The target is a DUF3630 family protein from Alphaproteobacteria.

Target sequence: MAVTLLPLSNGHYSLEFEPMDLPSVESAIRDHYGVPDKRQYPTSAEYRFGGCSFTFQNEWDDPCLISGSAEGDEILRNLHKALDTAN

Starting nanobody, numbered sequentially along the chain: QVQLVESGGALVQPGGSLRLSCAASGRGFRILKARWYRQAPGKEREWVAYIRIRSGTLLYEDSVKGRFTISRDDARNTVYLQMNSLKPEDTAVYYCAALILTDGRVYKYWGQGTQVTVSS

Predicted complex (target, then binder):
Amino acid sequence: MAVTLLPLSNGHYSLEFEPMDLPSVESAIRDHYGVPDKRQYPTSAEYRFGGCSFTFQNEWDDPCLISGSAEGDEILRNLHKALDTAN
Amino acid sequence: QVQLVESGGALVQPGGSLRLSCAASGRGFRILKARWYRQAPGKEREWVAYIRIRSGTLLYEDSVKGRFTISRDDARNTVYLQMNSLKPEDTAVYYCAALILTDGRVYKYWGQGTQVTVSS
């Protein structure tokens, strides 16, 4: 599973992965933080889990989950470790 | 509030080179992804190149492989298309498209286009 933690220019992180791995990412969220609340927008969705809000973007078949906070960044690091280890 | 402005289009002879720029203006945003498209007269807009961030892979339409290179400069909020070995069939209006993160949401923007003409 090729899951990448990518720093953005604003200092926060994006968790990036292949479209085929979306179910595994969703399972990792569920296993560690519970079922996320989701709100759909035209080109992105808001995922809420772990007490944080995240931006999910899957336009152009290039999915990513973006943090807007230091707490969210740590959650993405934890998910990255869990997903990298599971493969 | 975000505007994409393409530049660098010109008339050039076959075999020539051009570098297109797509600059994002405004504040409070981040470019997440970008692509170049082109539209020749009487044809549908087609994709040309984009960068796939997670793998670092650059993807190109078959007819431009080896001749065109897409790149980005996050510090300048600018995306580039380097076009080498230009052919008459590359004549088109070139558009950039970008996915922009602002205020926790992603939006897709298109530039207005820049004309590239390859002619003797």

All structures and outcomes here are computed predictions, not laboratory measurements.

With the starting nanobody as the template, what does Ala97→Leu in CDR3 do?

Result: Predicted affinity decreases sharply. Ala97 rests against the target's Trp60, whereas the leucine mutant cannot be placed reliably on the target. The space beside the indole ring may fit a methyl group and little more.

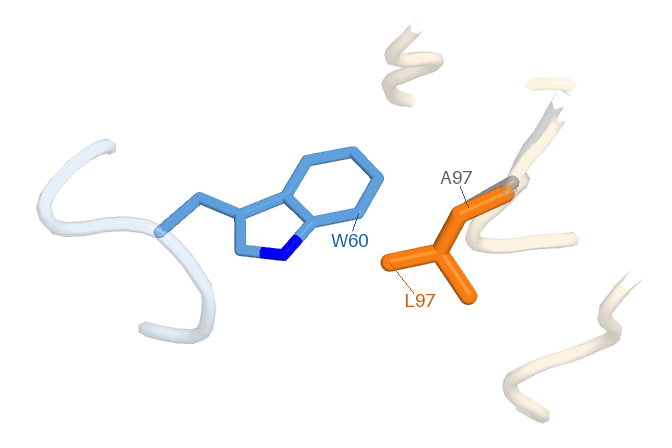
Ala97→Leu overlaid on the template's pose near target Trp60, with the old side chain gray, the new one orange and the target blue. The close-ups each come from a single predicted structure, whose polar contacts are dashed; the description keeps to bonds found in a majority of the models.

How does Arg54→Met in CDR2 compare with the template?

Result: Predicted binding is essentially unchanged, and the substitution is not kept. Arginine's salt bridge to target Glu18 gives way to nonpolar contact with target Leu8, while the binder's Lys33 loses its hydrogen bond to target Gln57. The gain and the losses may roughly cancel.

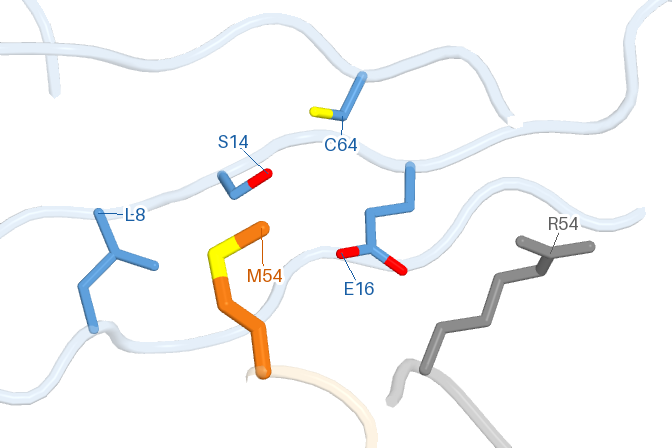
Arg54→Met, with the template overlaid on the mutant's pose, near target Leu8, Ser14, Glu16 and Cys64.

What follows from Leu99→Ile in CDR3?

Result: The mutant is a far poorer predicted binder. Leu99 lies against target Glu59 and Trp60, and its isomer yields no dependable model of the complex. Both are hydrophobic, so shape is the likely cause: isoleucine branches closer to the backbone.

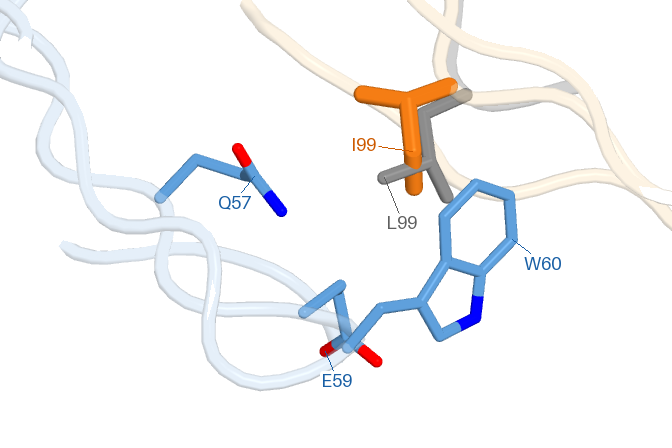
Leu99→Ile beside target Gln57, Glu59 and Trp60.

What is the effect of Arg35→Ile in CDR1?

Result: Predicted binding is greatly reduced. Arg35 also contacts the target's Trp60, and with isoleucine the binding arrangement becomes uncertain. Arginine's long chain and flat guanidinium group suit an aromatic neighbour, which a short, branched residue may fail to reach.

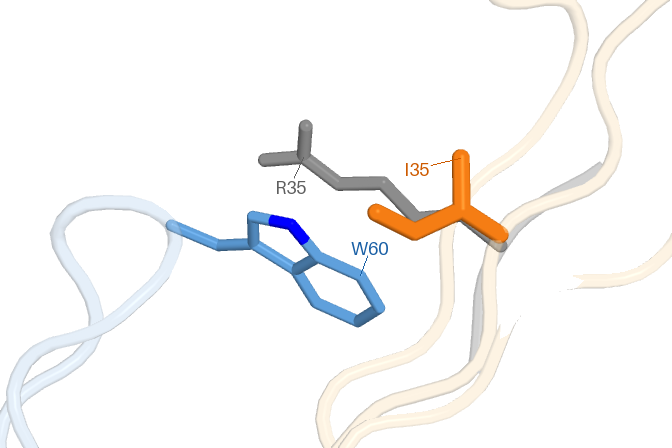
Arg35→Ile overlaid on the template's pose near target Trp60.

How does the CDR2 mutant Arg52→Ser fare?

Result: Its predicted affinity decreases steeply. Arg52 sits against target Asp62, but no trustworthy complex emerges with serine. Length and positive charge both disappear, and either could matter beside this acidic residue.

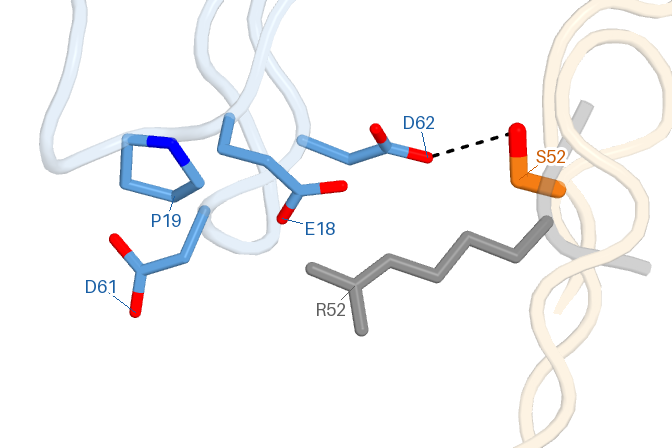
Arg52→Ser with target Glu18, Pro19, Asp61 and Asp62.

What happens with Ala97→Ser in CDR3?

Result: This substitution is predicted to weaken binding severely. Alanine's contact with target Trp60 cannot be compared with serine's, because the mutant's placement is unreliable. Since a small polar residue fares badly here, as does the larger nonpolar leucine, the site appears to need both small size and nonpolar character.

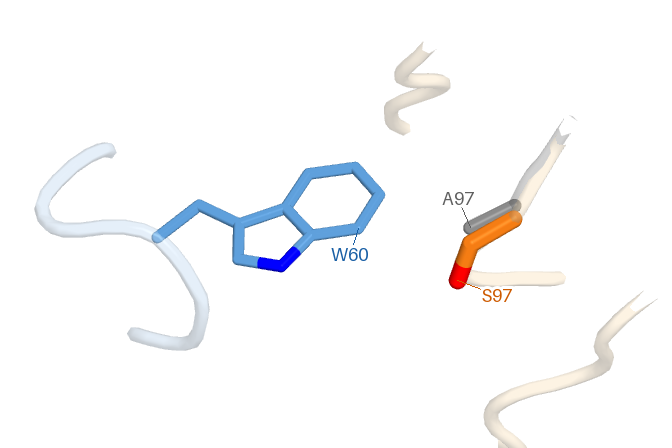
Ala97→Ser overlaid on the template's pose near target Trp60.

Does Arg105→Leu in CDR3 alter predicted binding?

Result: Yes, predicted binding is much reduced. Arg105 leans on target Tyr41, and the leucine mutant finds no well-defined position on the target. Leucine is shorter and cannot offer an aromatic ring a cation, which may account for the loss.

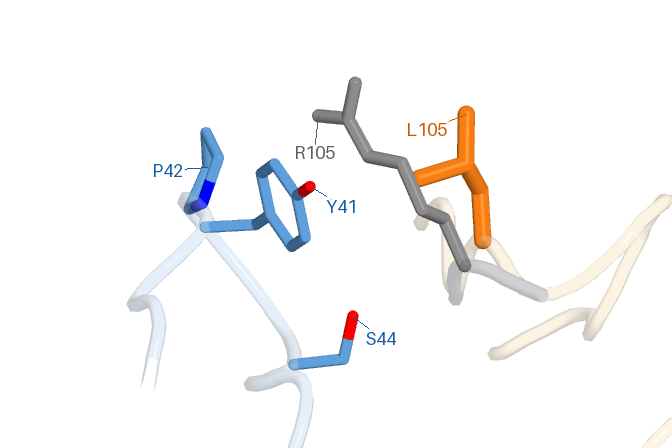
Arg105→Leu overlaid on the template's pose near target Tyr41, Pro42 and Ser44.

Where does Lys108→Arg in CDR3 rank?

Result: It is a much poorer predicted binder, so the starting nanobody remains the template. Lys108 forms a salt bridge with target Glu59, while the arginine complex is too uncertain to interpret. The charge is preserved, suggesting that the broader guanidinium group fits less well than lysine's compact amine.

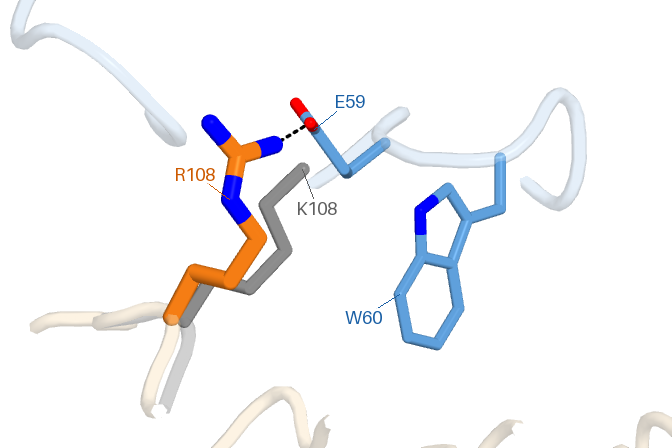
Lys108→Arg beside target Glu59 and Trp60.

What does Arg54→Thr in CDR2 do?

Result: Predicted affinity increases, and this mutant becomes the template. The salt bridge to Glu18 in a target loop is lost. Threonine instead contacts the target's strand residues Leu6 and Glu16, forming a hydrogen bond with the latter. Its methyl and hydroxyl groups plausibly suit this partly nonpolar, partly polar surface.

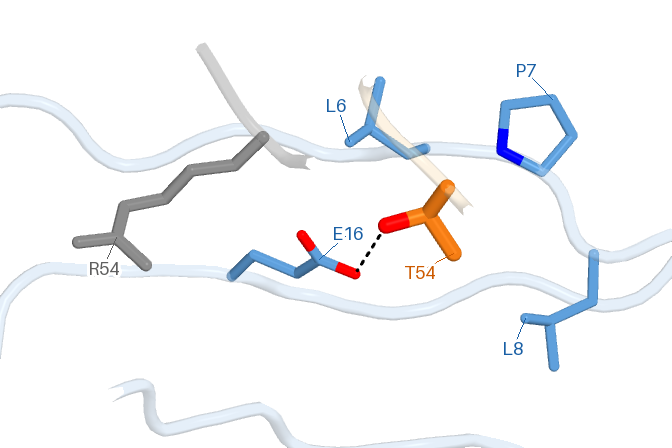
Arg54→Thr, with the earlier binder overlaid on the mutant's pose, near target Leu6, Pro7, Leu8 and Glu16.

On the template carrying Thr54, what is the effect of Thr57→Lys in CDR2?

Result: Predicted binding is improved, and Lys57 is carried forward. Threonine makes no consistent contact, whereas lysine forms salt bridges with target Glu18 and Asp62 and lies against the latter. A long, positive side chain seems well matched to these carboxylates. Nearby, the binder's Arg52 gains contact with target Asp62 and a hydrogen bond to the backbone of target Pro63. The binder's Lys33 trades its salt bridge with Asp62 for a hydrogen bond to the backbone of target Glu59.

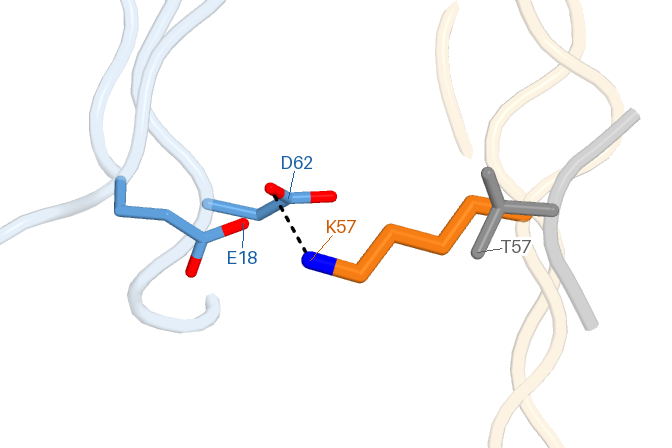
Thr57→Lys with target Glu18 and Asp62.

With Thr54 and Lys57 in place, how does Gly104→His in CDR3 fare?

Result: The mutant is a poorer predicted binder. Both residues hydrogen-bond to target Thr55 through their backbone, so the contacts do not explain the difference.

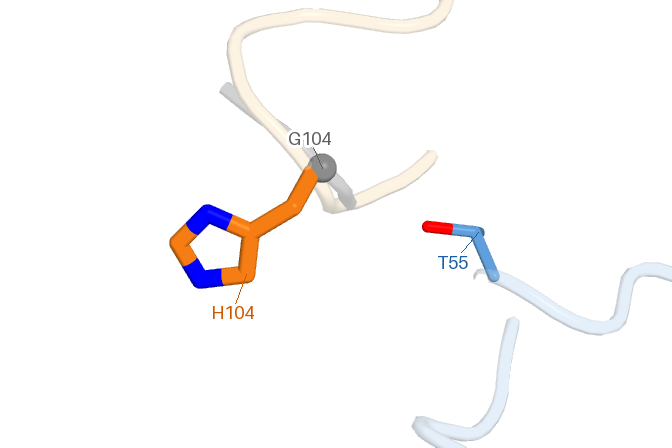
Gly104→His beside target Thr55.

What follows from Ser55→Glu in CDR2?

Result: There is a large decrease in predicted affinity. The binder's Ser55 only grazes target Leu6 and Glu16, and glutamate leaves the complex without a reliable arrangement. A bigger, negative side chain may be repelled by the target's Glu16 and Asp62.

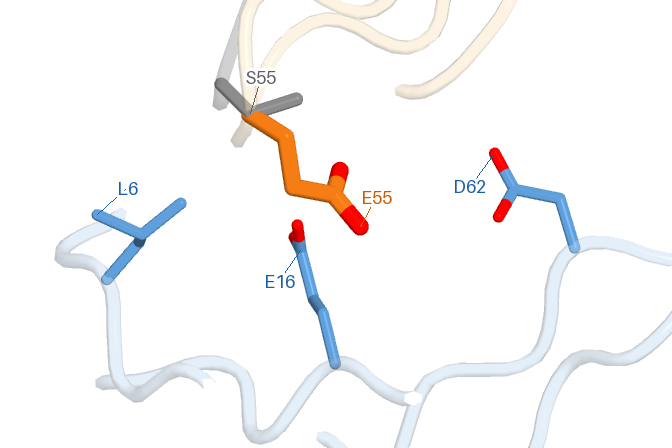
Ser55→Glu overlaid on the template's pose near target Leu6, Glu16 and Asp62.

How does Leu32→Val in CDR1 compare with the template?

Result: Predicted binding is reduced. Leucine makes hydrophobic contact with Ile66 on a target strand, while valine loses it and merely brushes target Leu8. Being one carbon shorter, valine probably cannot span the gap.

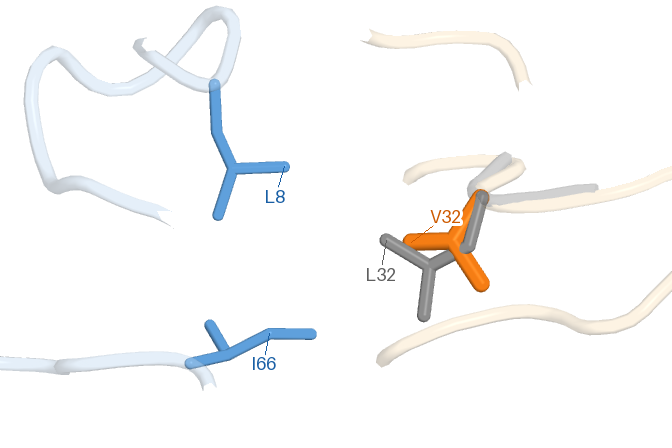
Leu32→Val with target Leu8 and Ile66.

Does Ala98→Gly in CDR3 alter predicted binding?

Result: Predicted binding stays about the same, and the template keeps alanine. Ala98 has only marginal contact with target Trp60, and glycine has no persistent partner on the target. This methyl group appears to contribute little.

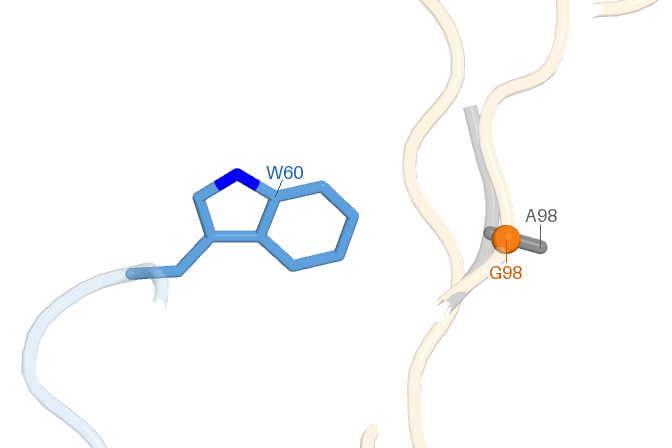
Ala98→Gly near target Trp60.

What happens with Thr54→Lys in CDR2?

Result: The substitution is predicted to weaken binding greatly. In this template, Thr54 touches target Leu6 and Leu8 and hydrogen-bonds to target Glu16. Lysine retains only the Leu8 contact and forms no salt bridge. It may be costly to give up those interactions while bringing an unpaired charge near a nonpolar residue.

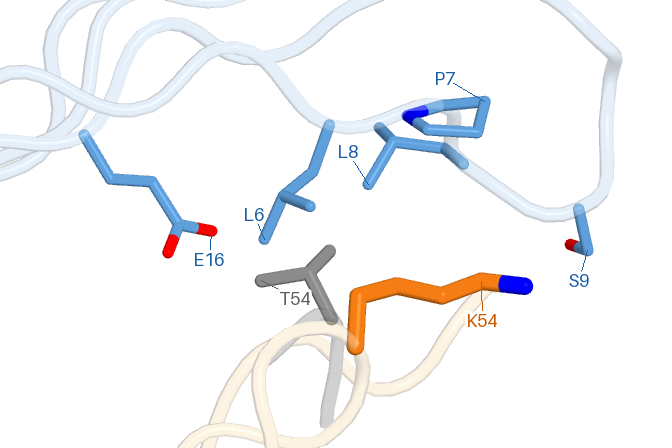
Thr54→Lys with target Leu6, Pro7, Leu8, Ser9 and Glu16.

Where does Arg30→Ile in CDR1 rank?

Result: It is a better predicted binder, so Ile30 joins Thr54 and Lys57 in the template. Arginine hydrogen-bonds to target Ser9 and contacts target Asn10. Isoleucine gives up the hydrogen bond, keeps the Asn10 contact and adds one with target Leu8. Covering that leucine is probably worth more than the polar interaction it replaces.

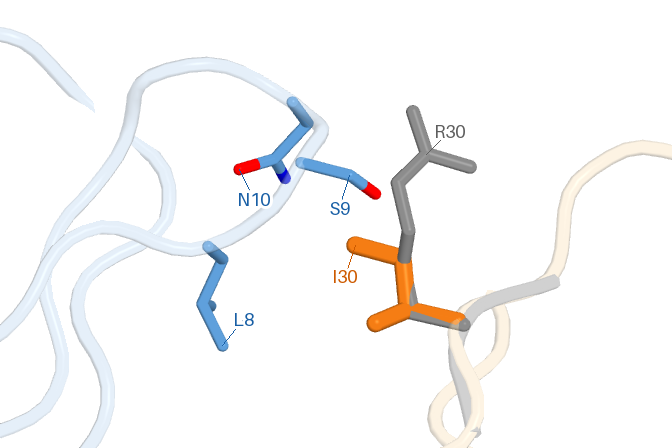
Arg30→Ile beside target Leu8, Ser9 and Asn10.

On this template, what does Thr54→Phe in CDR2 do?

Result: Predicted affinity is about level, and threonine stays. Its contact with target Leu6 and hydrogen bond to target Glu16 are replaced by phenylalanine's contacts with target Leu8 and Ser9, while the binder's Ile30 loses touch with Leu8. The hydrogen bond thus seems dispensable when other packing compensates.

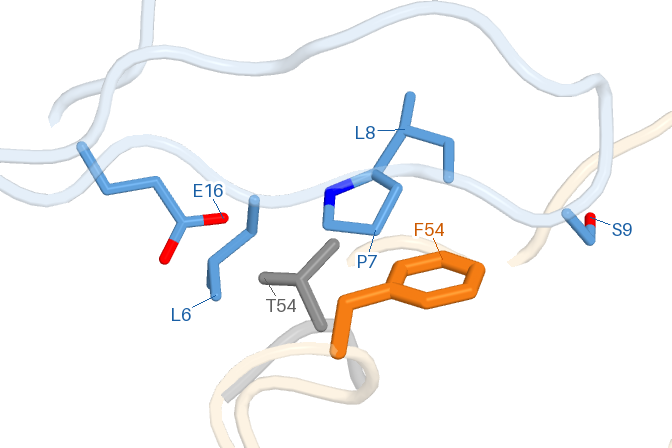
Thr54→Phe with target Leu6, Pro7, Leu8, Ser9 and Glu16.

What is the effect of Arg52→Lys in CDR2?

Result: Predicted binding is effectively unchanged, and arginine is retained. Either residue lies against target Glu16 and Asp62, forms salt bridges with both, and hydrogen-bonds to the target backbone at Asp62 and Pro63. In the mutant, the binder's Leu101 also gains contact with target Thr55. Taken with the serine mutant, this suggests that position 52 needs a long, positive side chain of either kind.

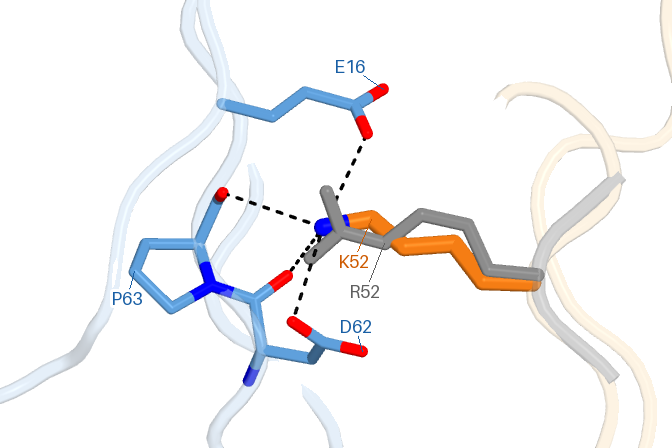
Arg52→Lys with target Glu16, Asp62 and Pro63.

How does the CDR1 mutant Lys33→Asn fare?

Result: It is a comparable predicted binder, and the template keeps lysine. Asparagine preserves the hydrogen bond to target Gln57 and the contact with target Trp60. It loses lysine's packing against target Asp62 and its hydrogen bonds to the target backbone at Glu59 and Asp62, which suggests that these add little on balance.

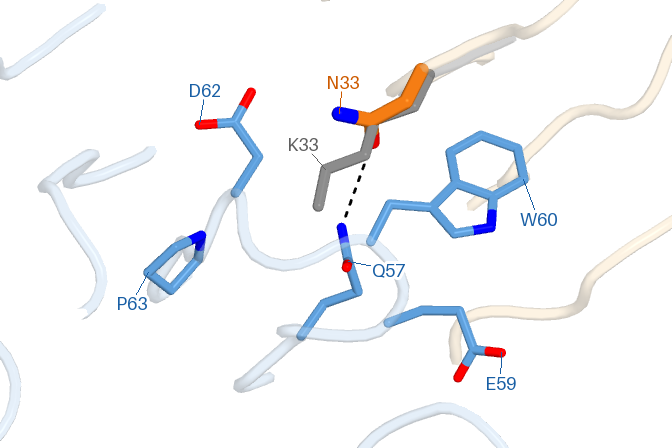
Lys33→Asn with target Gln57, Glu59, Trp60, Asp62 and Pro63.

The best design overall carries Arg30→Ile + Arg54→Thr + Thr57→Lys. It is a far better predicted binder than the starting nanobody, and its interface is modelled with confidence.

Its sequence: QVQLVESGGALVQPGGSLRLSCAASGRGFIILKARWYRQAPGKEREWVAYIRITSGKLLYEDSVKGRFTISRDDARNTVYLQMNSLKPEDTAVYYCAALILTDGRVYKYWGQGTQVTVSS

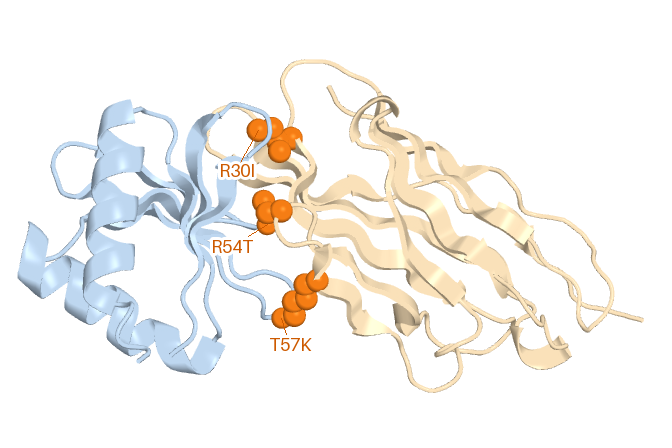
The whole final complex, with the target pale blue, the binder pale orange and the side chains that differ from the start as orange spheres.

The predictions favor a binder that surrounds the target loop running from Glu59 to Pro63. The loop's Trp60 is met by the binder's Lys33, Arg35, Tyr50, Ala97 and Leu99, and the fit appears exacting: arginine is preferred to isoleucine at 35, alanine to leucine or serine at 97, and leucine to isoleucine at 99. Position 33 accepts lysine or asparagine, both of which hydrogen-bond to target Gln57.

The target's acidic residues favor positive partners at particular binder positions: arginine or lysine at 52 for Glu16 and Asp62, lysine at 57 for Asp62, and lysine rather than arginine at 108 for Glu59.

Along the target's strands, the models favor nonpolar contact, with binder Ile30 on Leu8 and binder Leu32 and Leu101 on Ile66. Threonine at binder position 54 suits target Leu6 and Glu16, although phenylalanine does about as well through other contacts. In CDR3, Arg105 is favored against target Tyr41, and the backbones of Gly104 and Val106 hydrogen-bond to target Thr55 and Ser44, respectively.

Besides disturbing the fit around target Trp60, the changes predicted to weaken binding are shortening the binder's side chain at 32 or 52 and introducing lysine at 54, glutamate at 55, histidine at 104, leucine at 105 or arginine at 108.